# Tuning a minibinder against A8XHQ1

The target is the protein with UniProt accession A8XHQ1.

Target sequence: MVQIWQMEPYPCGDPRLPHHLFPPKKITPDELSKRTGTLYWKLDTLDQVALAKRLTTLKLEHNFKKEDIFTLDAETTANFDDKIEELFEESSVPFEQARMIIEGSAYYDVEDKNGQWVRIFCEYGDLILIPSNTCFRFTTTPKNFVKMRRFYKEEEGN

Starting binder: SKTYRIEIRIEFDSPLEALEKAELFLIKLAEIAREHGLTIRVEIRETEDGKIEIRFEIEGVSEEVAREIAEFIREYFPDAEVEIRKE

Co-folded model of the target and the binder:
């Protein structure tokens, strides 16, 4: 089951730490969707043909025409610290986007309508769809490694 | 050191089968290329004559790796147009 939690209101220190409340407040995918519009799926990666059909349907339904394979790895990525800092800056774009984790792990934070942040712990096979005009930010876990596919509509992934 | 870019263009008559084939190829490419920190971008366009063009762009590789990937792509998509350019 995907782990999603309410973030503490004034997180300080390393963004890659969990920053949950004490005690932790877990959030369901349904609550994530109601609060932020963000959708979640766990994709079955055991059958590559079925996975390919599922991702093709996703691309057609959402008109995703661009994608990349993105790797962030403290061992091999040039300027890792600068990149991780840049990626954690709050972002909002006028189009929907999707992310699928294919190796490693990451956190995606999304802001709800009340200005509260929810953190999604994304691992292998997790796919999220972030709606247009939603504030989000990204970081790794302390393992400092993630490989993911990023899906965009035409010209929005710049 | 010198790095190279590979550009691949493939046209298909059947949009659904084309997209599923390209998607399966991407899944396999991602698994094969895990040792090389590859940058891969994909664009999907409808051509003016109603076909689907899928364009792959692979960057930041040595000449030897670029040629190996190009050979792999031609085996998977024999009719692909493949260009290797120095960056």
């Amino acid at each position: 089951m995907v782990q999603i939690w309410q973030m503490e209101p004034y997180p300080c220190g390393d963004p890659r730490l969990p920053h949950h409340l004490f005690p932790p407040k877990k959030i369901t995918p349904d609550e994530l969707s109601k609060r932020t519009g963000t959708l979640y799926w766990k994709l079955d990666t055991l059958d590559q043909v079925a996975l390919a059909k599922r991702l093709t349907t996703l691309k057609l339904e959402h008109n995703f025409k661009k994608e990349d394979i993105f790797t962030l790895d403290a061992e091999t990525t040039a300027n890792f610290d600068d990149k991780i800092e840049e990626l954690f800056e709050e972002s909002s774009v006028p189009f929907e986007q999707a992310r699928m984790i294919i190796e490693g792990s990451a956190y995606y934070d999304v802001e709800d309508k009340n200005g509260q942040w929810v953190r999604i712990f994304c691992e292998y096979g997790d796919l999220i769809l972030i709606p247009s005009n939603t504030c989000f930010r990204f970081t790794t876990t302390p393992k400092n490694f993630v490989k993911m596919r990023r899906f965009y509509k035409e010209e929005e992934g710049n | 050191s010198k790095t190279y870019r590979i550009e691949i263009r493939i046209e298909f008559d059947s949009p659904l089968e084309a997209l599923e084939k390209a998607e399966l190829f991407l899944i396999k490419l991602a698994e094969i290329a895990r040792e090389h920190g590859l940058t891969i971008r994909v664009e999907i366009r409808e051509t003016e004559d109603g076909k689907i063009e899928i364009r792959f762009e692979i960057e930041g590789v040595s000449e030897e790796v670029a040629r190996e990937i190009a050979e792999f792509i031609r085996e998977y998509f024999p009719d692909a147009e493949v260009e290797i350019r120095k960056e």

All structures and binding outcomes here are computed rather than measured.

## 1. E20W+R34S

The E20W+R34S candidate shows reduced predicted binding. Both swaps sit in the binder's first helix. Glu20 rests against the target's Lys53 and Thr56, whereas Trp20 meets Ala52 and Lys53, removing a negative charge beside a lysine. The binder's Arg34 only grazes target Glu103 and Lys147, while Ser34 hydrogen-bonds to the former and touches the latter. Either swap could be responsible, and the starting design remains the parent, the sequence to build on.

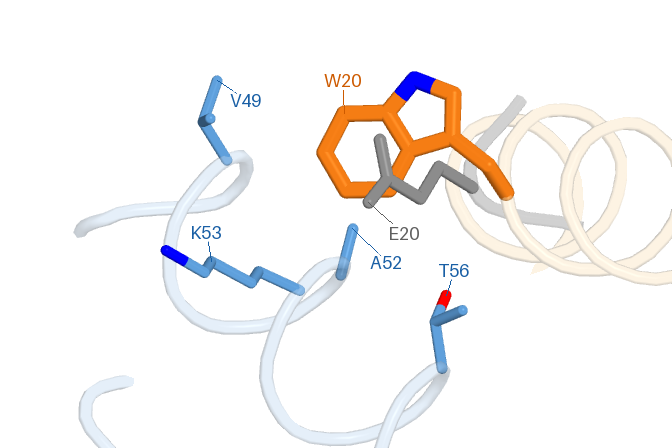
E20W, with the old side chain gray, the new one orange, and target Val49, Ala52, Lys53 and Thr56 blue. Dashes in these pictures mark polar contacts in a single prediction; the discussion ignores those that don't recur across predictions.

## 2. I44F+F72L

I44F+F72L is expected to improve binding. In the binder's second strand, Phe44 keeps isoleucine's backbone hydrogen bond to target Lys65 and adds packing against it. Position 72, in the second helix, has no lasting target contact before or after. Elsewhere, binder Ala33 reaches target Ile69, and binder Arg34 forms a salt bridge with Glu103. The two swaps' effects cannot be separated here, and both enter the new parent.

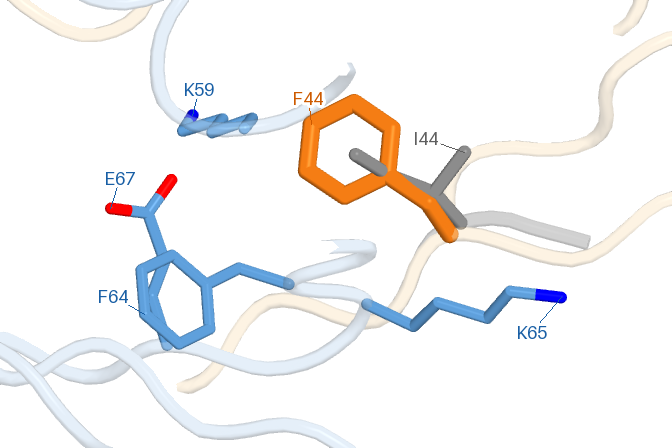
I44F beside target Lys59, Phe64, Lys65 and Glu67.

## 3. H36N+F44I

Should H36N+F44I be adopted, the target is predicted to be held about equally tightly. Binder position 36, in the first helix, stays out of contact. Ile44 preserves both the backbone bond and the packing with target Lys65, suggesting that the aromatic ring is dispensable. The parent stays.

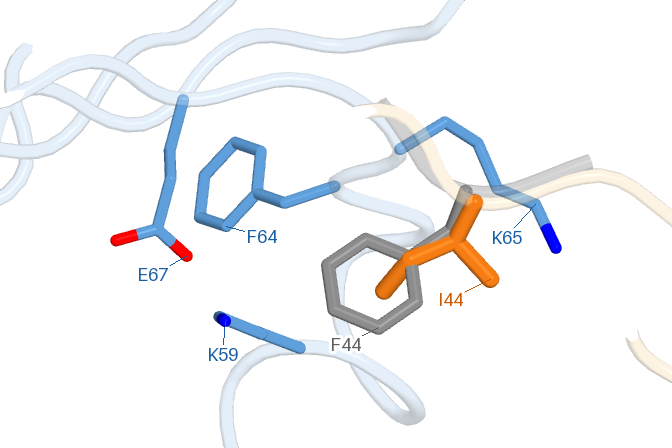
F44I beside target Lys59, Phe64, Lys65 and Glu67.

## 4. L26M

What L26M does, basically, is boost predicted binding. Leu26, in the binder's first helix, only brushes target Lys59, Glu67 and Arg149. Met26 settles against Glu67, Ile69 and Arg149, probably because its longer, unbranched side chain reaches their nonpolar portions more easily. The gain comes even though binder Arg34 loses its bonds to target Glu103 and Lys147. Met26 joins the parent.

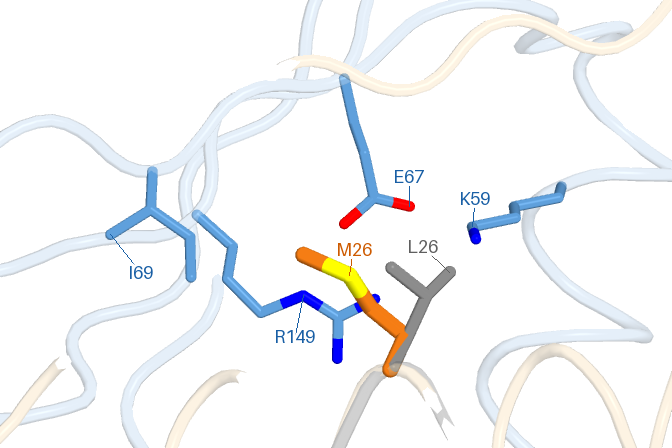
L26M among target Lys59, Glu67, Ile69 and Arg149.

## 5. M26L+F44I+K86V

The modelled complex bearing M26L+F44I+K86V is likely about as tight as the parent's. Binder Leu26 gives up methionine's close fit, Ile44 keeps its contacts with target Lys65, and position 86, in the fourth strand, remains off the interface. Binder Arg34 gains a hydrogen bond to the target's Ile102 backbone, while Glu43 loses its salt bridge to target Lys66. Gains and losses may cancel, and the parent is kept.

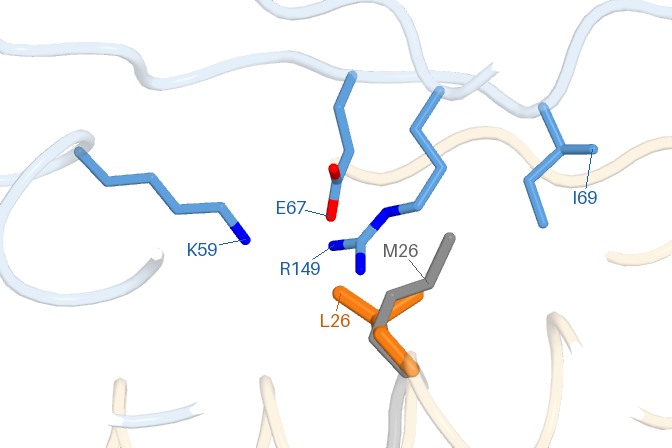
M26L with target Lys59, Glu67, Ile69 and Arg149.

## 6. K21A+M26L+F44I

K21A+M26L+F44I on the target: predicted impairment. Of methionine's target partners, Leu26 keeps only Glu67. Binder position 21, in the first helix, makes no stable contact either way, and Ile44 still meets target Lys65. Contacts shift along that helix, with Leu16 and Leu19 gaining packing while Glu20 and Leu24 lose it. Those losses may compound the poorer fit at position 26. The parent stands.

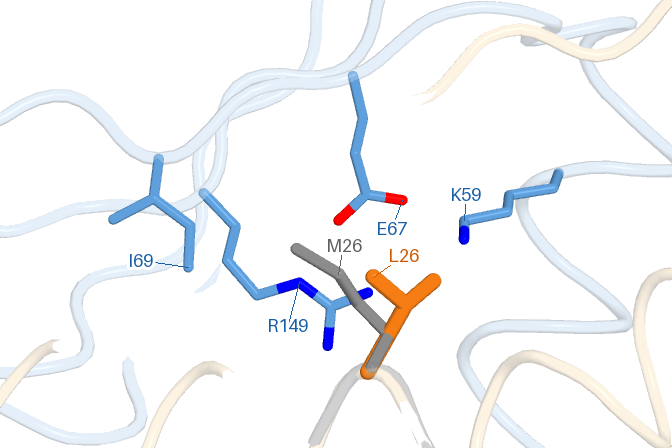
M26L near target Lys59, Glu67, Ile69 and Arg149.

## 7. A22V+M26L+F44I

The A22V+M26L+F44I candidate probably binds less well, according to the prediction. Like the alanine it replaces, Val22 in the binder's first helix does not engage the target. Ile44 holds its contacts, but Leu26 merely skims the surface methionine occupied. Binder Leu19 also leaves target Leu60, and Glu43 loses its salt bridge to target Lys66. None of the swaps is kept.

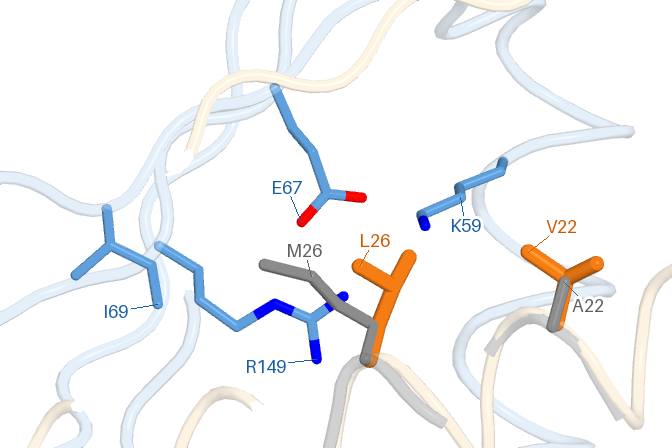
M26L and A22V with target Lys59, Glu67, Ile69 and Arg149.

## 8. M26L+V42I+F44I

M26L+V42I+F44I is expected to weaken binding. In the binder's second strand, the larger Ile42 retains valine's backbone bond and packing with target Glu67 and also reaches Ile69. However, binder Leu26 makes only glancing contact, and Ile44 keeps just its backbone bond to target Lys65. The added strand packing apparently fails to compensate, so the parent is unchanged.

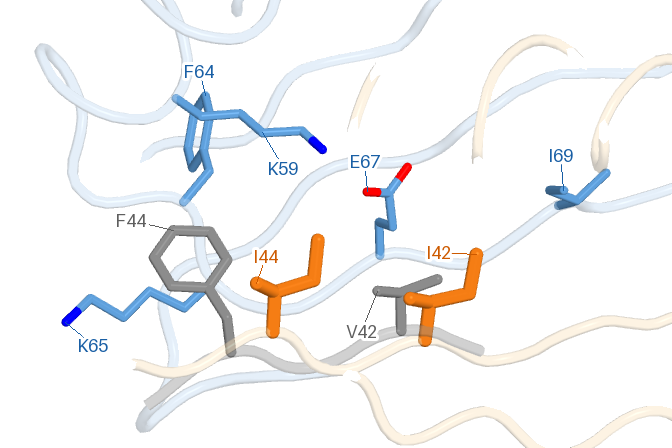
V42I and F44I beside target Lys59, Phe64, Lys65, Glu67 and Ile69.

## 9. M26L+L38Y+F44I

Should M26L+L38Y+F44I be adopted, the predicted hold on the target will probably be weaker. Leu38 sits in a binder loop without a target partner, and the bulkier tyrosine only grazes target Thr71. That seems a poor return when binder Leu26 loses methionine's packing and Ile44 retains only its backbone bond. The parent carries on.

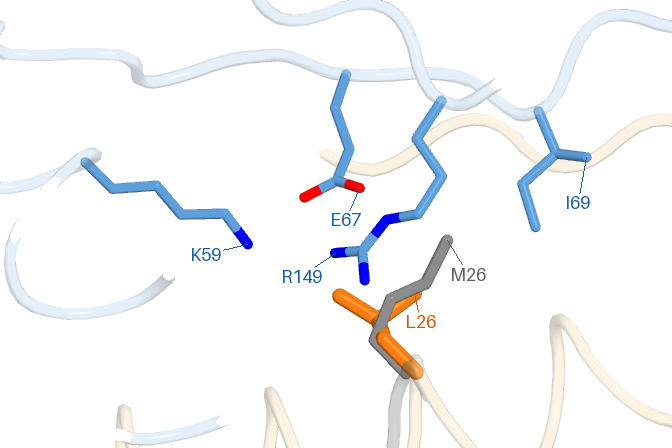
M26L alongside target Lys59, Glu67, Ile69 and Arg149.

## 10. F44I

What F44I does on its own is boost predicted binding. Both binder residues hydrogen-bond through the backbone to target Lys65 and lie against it, so the contacts do not explain the gain. Isoleucine's preference for strands may help, although the same swap paired with H36N made no clear difference before Met26 arrived. The new parent has Ile44 along with Met26 and Leu72.

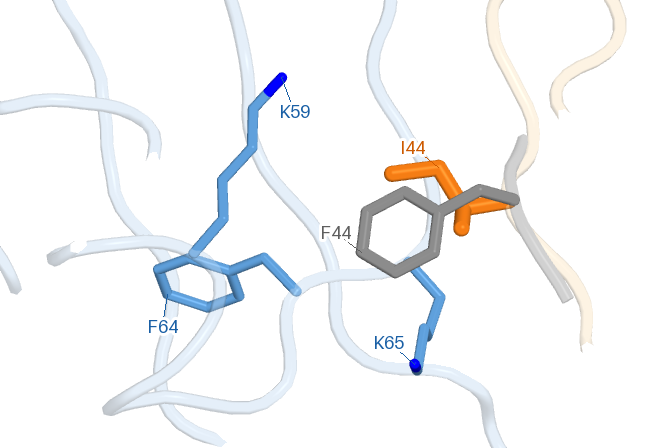
F44I next to target Lys59, Phe64 and Lys65.

## 11. A30V+L38I+R41Y

The modelled complex bearing A30V+L38I+R41Y is likely no tighter or looser than the parent's. Binder Ala30 and Arg41 hardly reach the target. Val30, in the first helix, now presses against target Ile102 and Arg149, and Tyr41, in the second strand, lies on target Lys66. Loop position 38 remains unengaged. Meanwhile, binder Glu31 loses its hydrogen bond to target Gln48, and Val42 its packing with target Glu67. This looks like an even trade, and the parent stays.

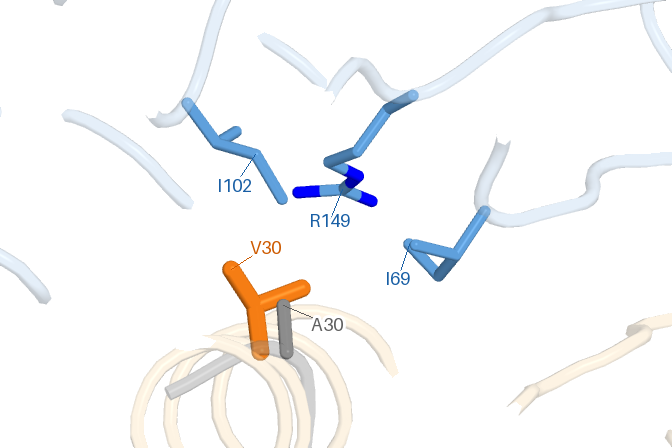
A30V with target Ile69, Ile102 and Arg149.

## 12. M26L+E63P+V65Q

M26L+E63P+V65Q on the target: a computed loss of binding. This parent's Met26 rests on target Glu67 and Ile69, whereas Leu26 meets Glu67 and Arg149. Binder positions 63 and 65 lie in the second helix and stay clear of the target. Losing Ile69 may matter, as may a proline or a newly polar side chain in that helix. The swaps are dropped.

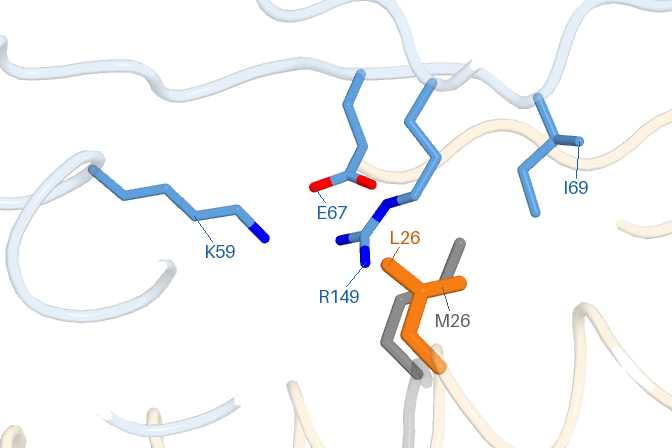
M26L amid target Lys59, Glu67, Ile69 and Arg149.

## 13. M26L+A33M

The M26L+A33M candidate shows greatly reduced predicted binding, and the binder can no longer be placed reliably on the target. In the parent's first helix, Ala33 sits just within reach of target Ile69 and Lys147, so methionine may be too large there. Other Leu26 designs still dock, which casts suspicion on A33M, but there are no dependable contacts to confirm it. The parent is retained.

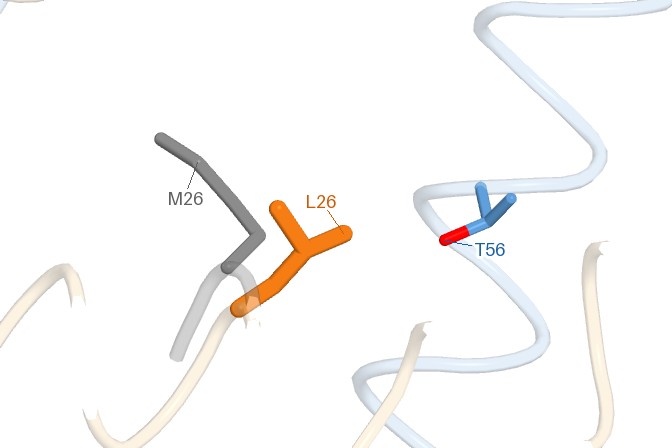
M26L with target Thr56, the old binder overlaid on the new pose.

## 14. M26L+T39V

M26L+T39V is expected to weaken binding. Binder Leu26 touches target Arg149 in place of methionine's Glu67 and Ile69, and binder Val42 also loses its packing with Glu67. Position 39, in the second strand, has no lasting contact as either residue. Thinner coverage of the target strand is a plausible cause, and neither swap is kept.

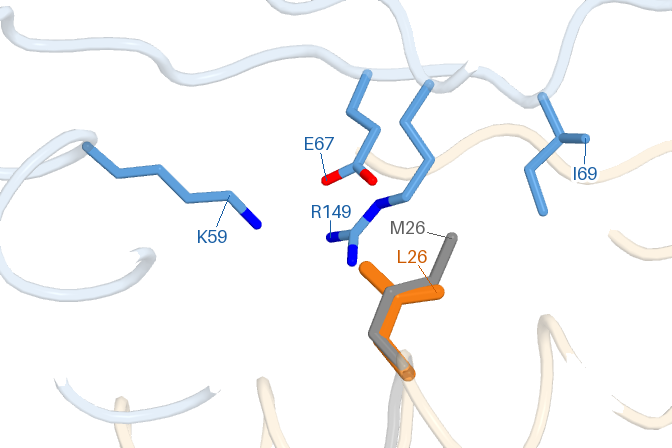
M26L beside target Lys59, Glu67, Ile69 and Arg149.

## What this target wants

The best design is candidate 10, which differs from the start by L26M+F72L and is predicted to bind far better, with a confidently modelled interface.

Final binder: SKTYRIEIRIEFDSPLEALEKAELFMIKLAEIAREHGLTIRVEIRETEDGKIEIRFEIEGVSEEVAREIAELIREYFPDAEVEIRKE

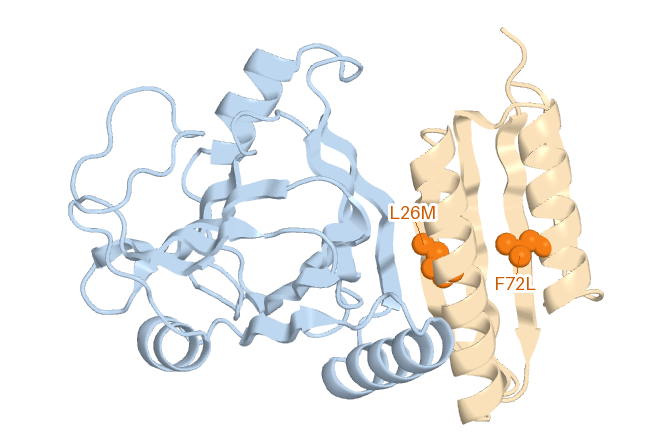
The final complex, with the target pale blue, the binder pale orange, and the L26M and F72L side chains as orange spheres.

The predictions favor a binder that grips with both a strand and a helix. On the strand, Ile40, Val42 and Ile44 pair backbone to backbone with target Ile69, Glu67 and Lys65. Branched hydrophobic side chains suit these positions, with binder Glu43 lying against target Lys66.

On the helix, hydrophobic Leu19, Leu24 and Ile27 together cover target Gln48, Leu51, Ala52 and Leu60. Acidic Glu20 rests on target Lys53 and Thr56, Glu23 forms salt bridges with target Lys59 and Arg149, and polar Lys28 and Glu31 hydrogen-bond to target Gln48. Most of these binder positions were never varied, so their roles rest on the modelled structure alone.

The clearest preferences are flexible methionine at binder position 26, reaching target Glu67 and Ile69, and, alongside it, isoleucine over phenylalanine at 44. Leu72 may help indirectly, but it was never tested alone. The predictions argue for caution with leucine at 26 and with bulky residues at 20 and especially 33, though those bulky swaps were only tried in combination. They also give little reason to chase new contacts at the expense of existing ones.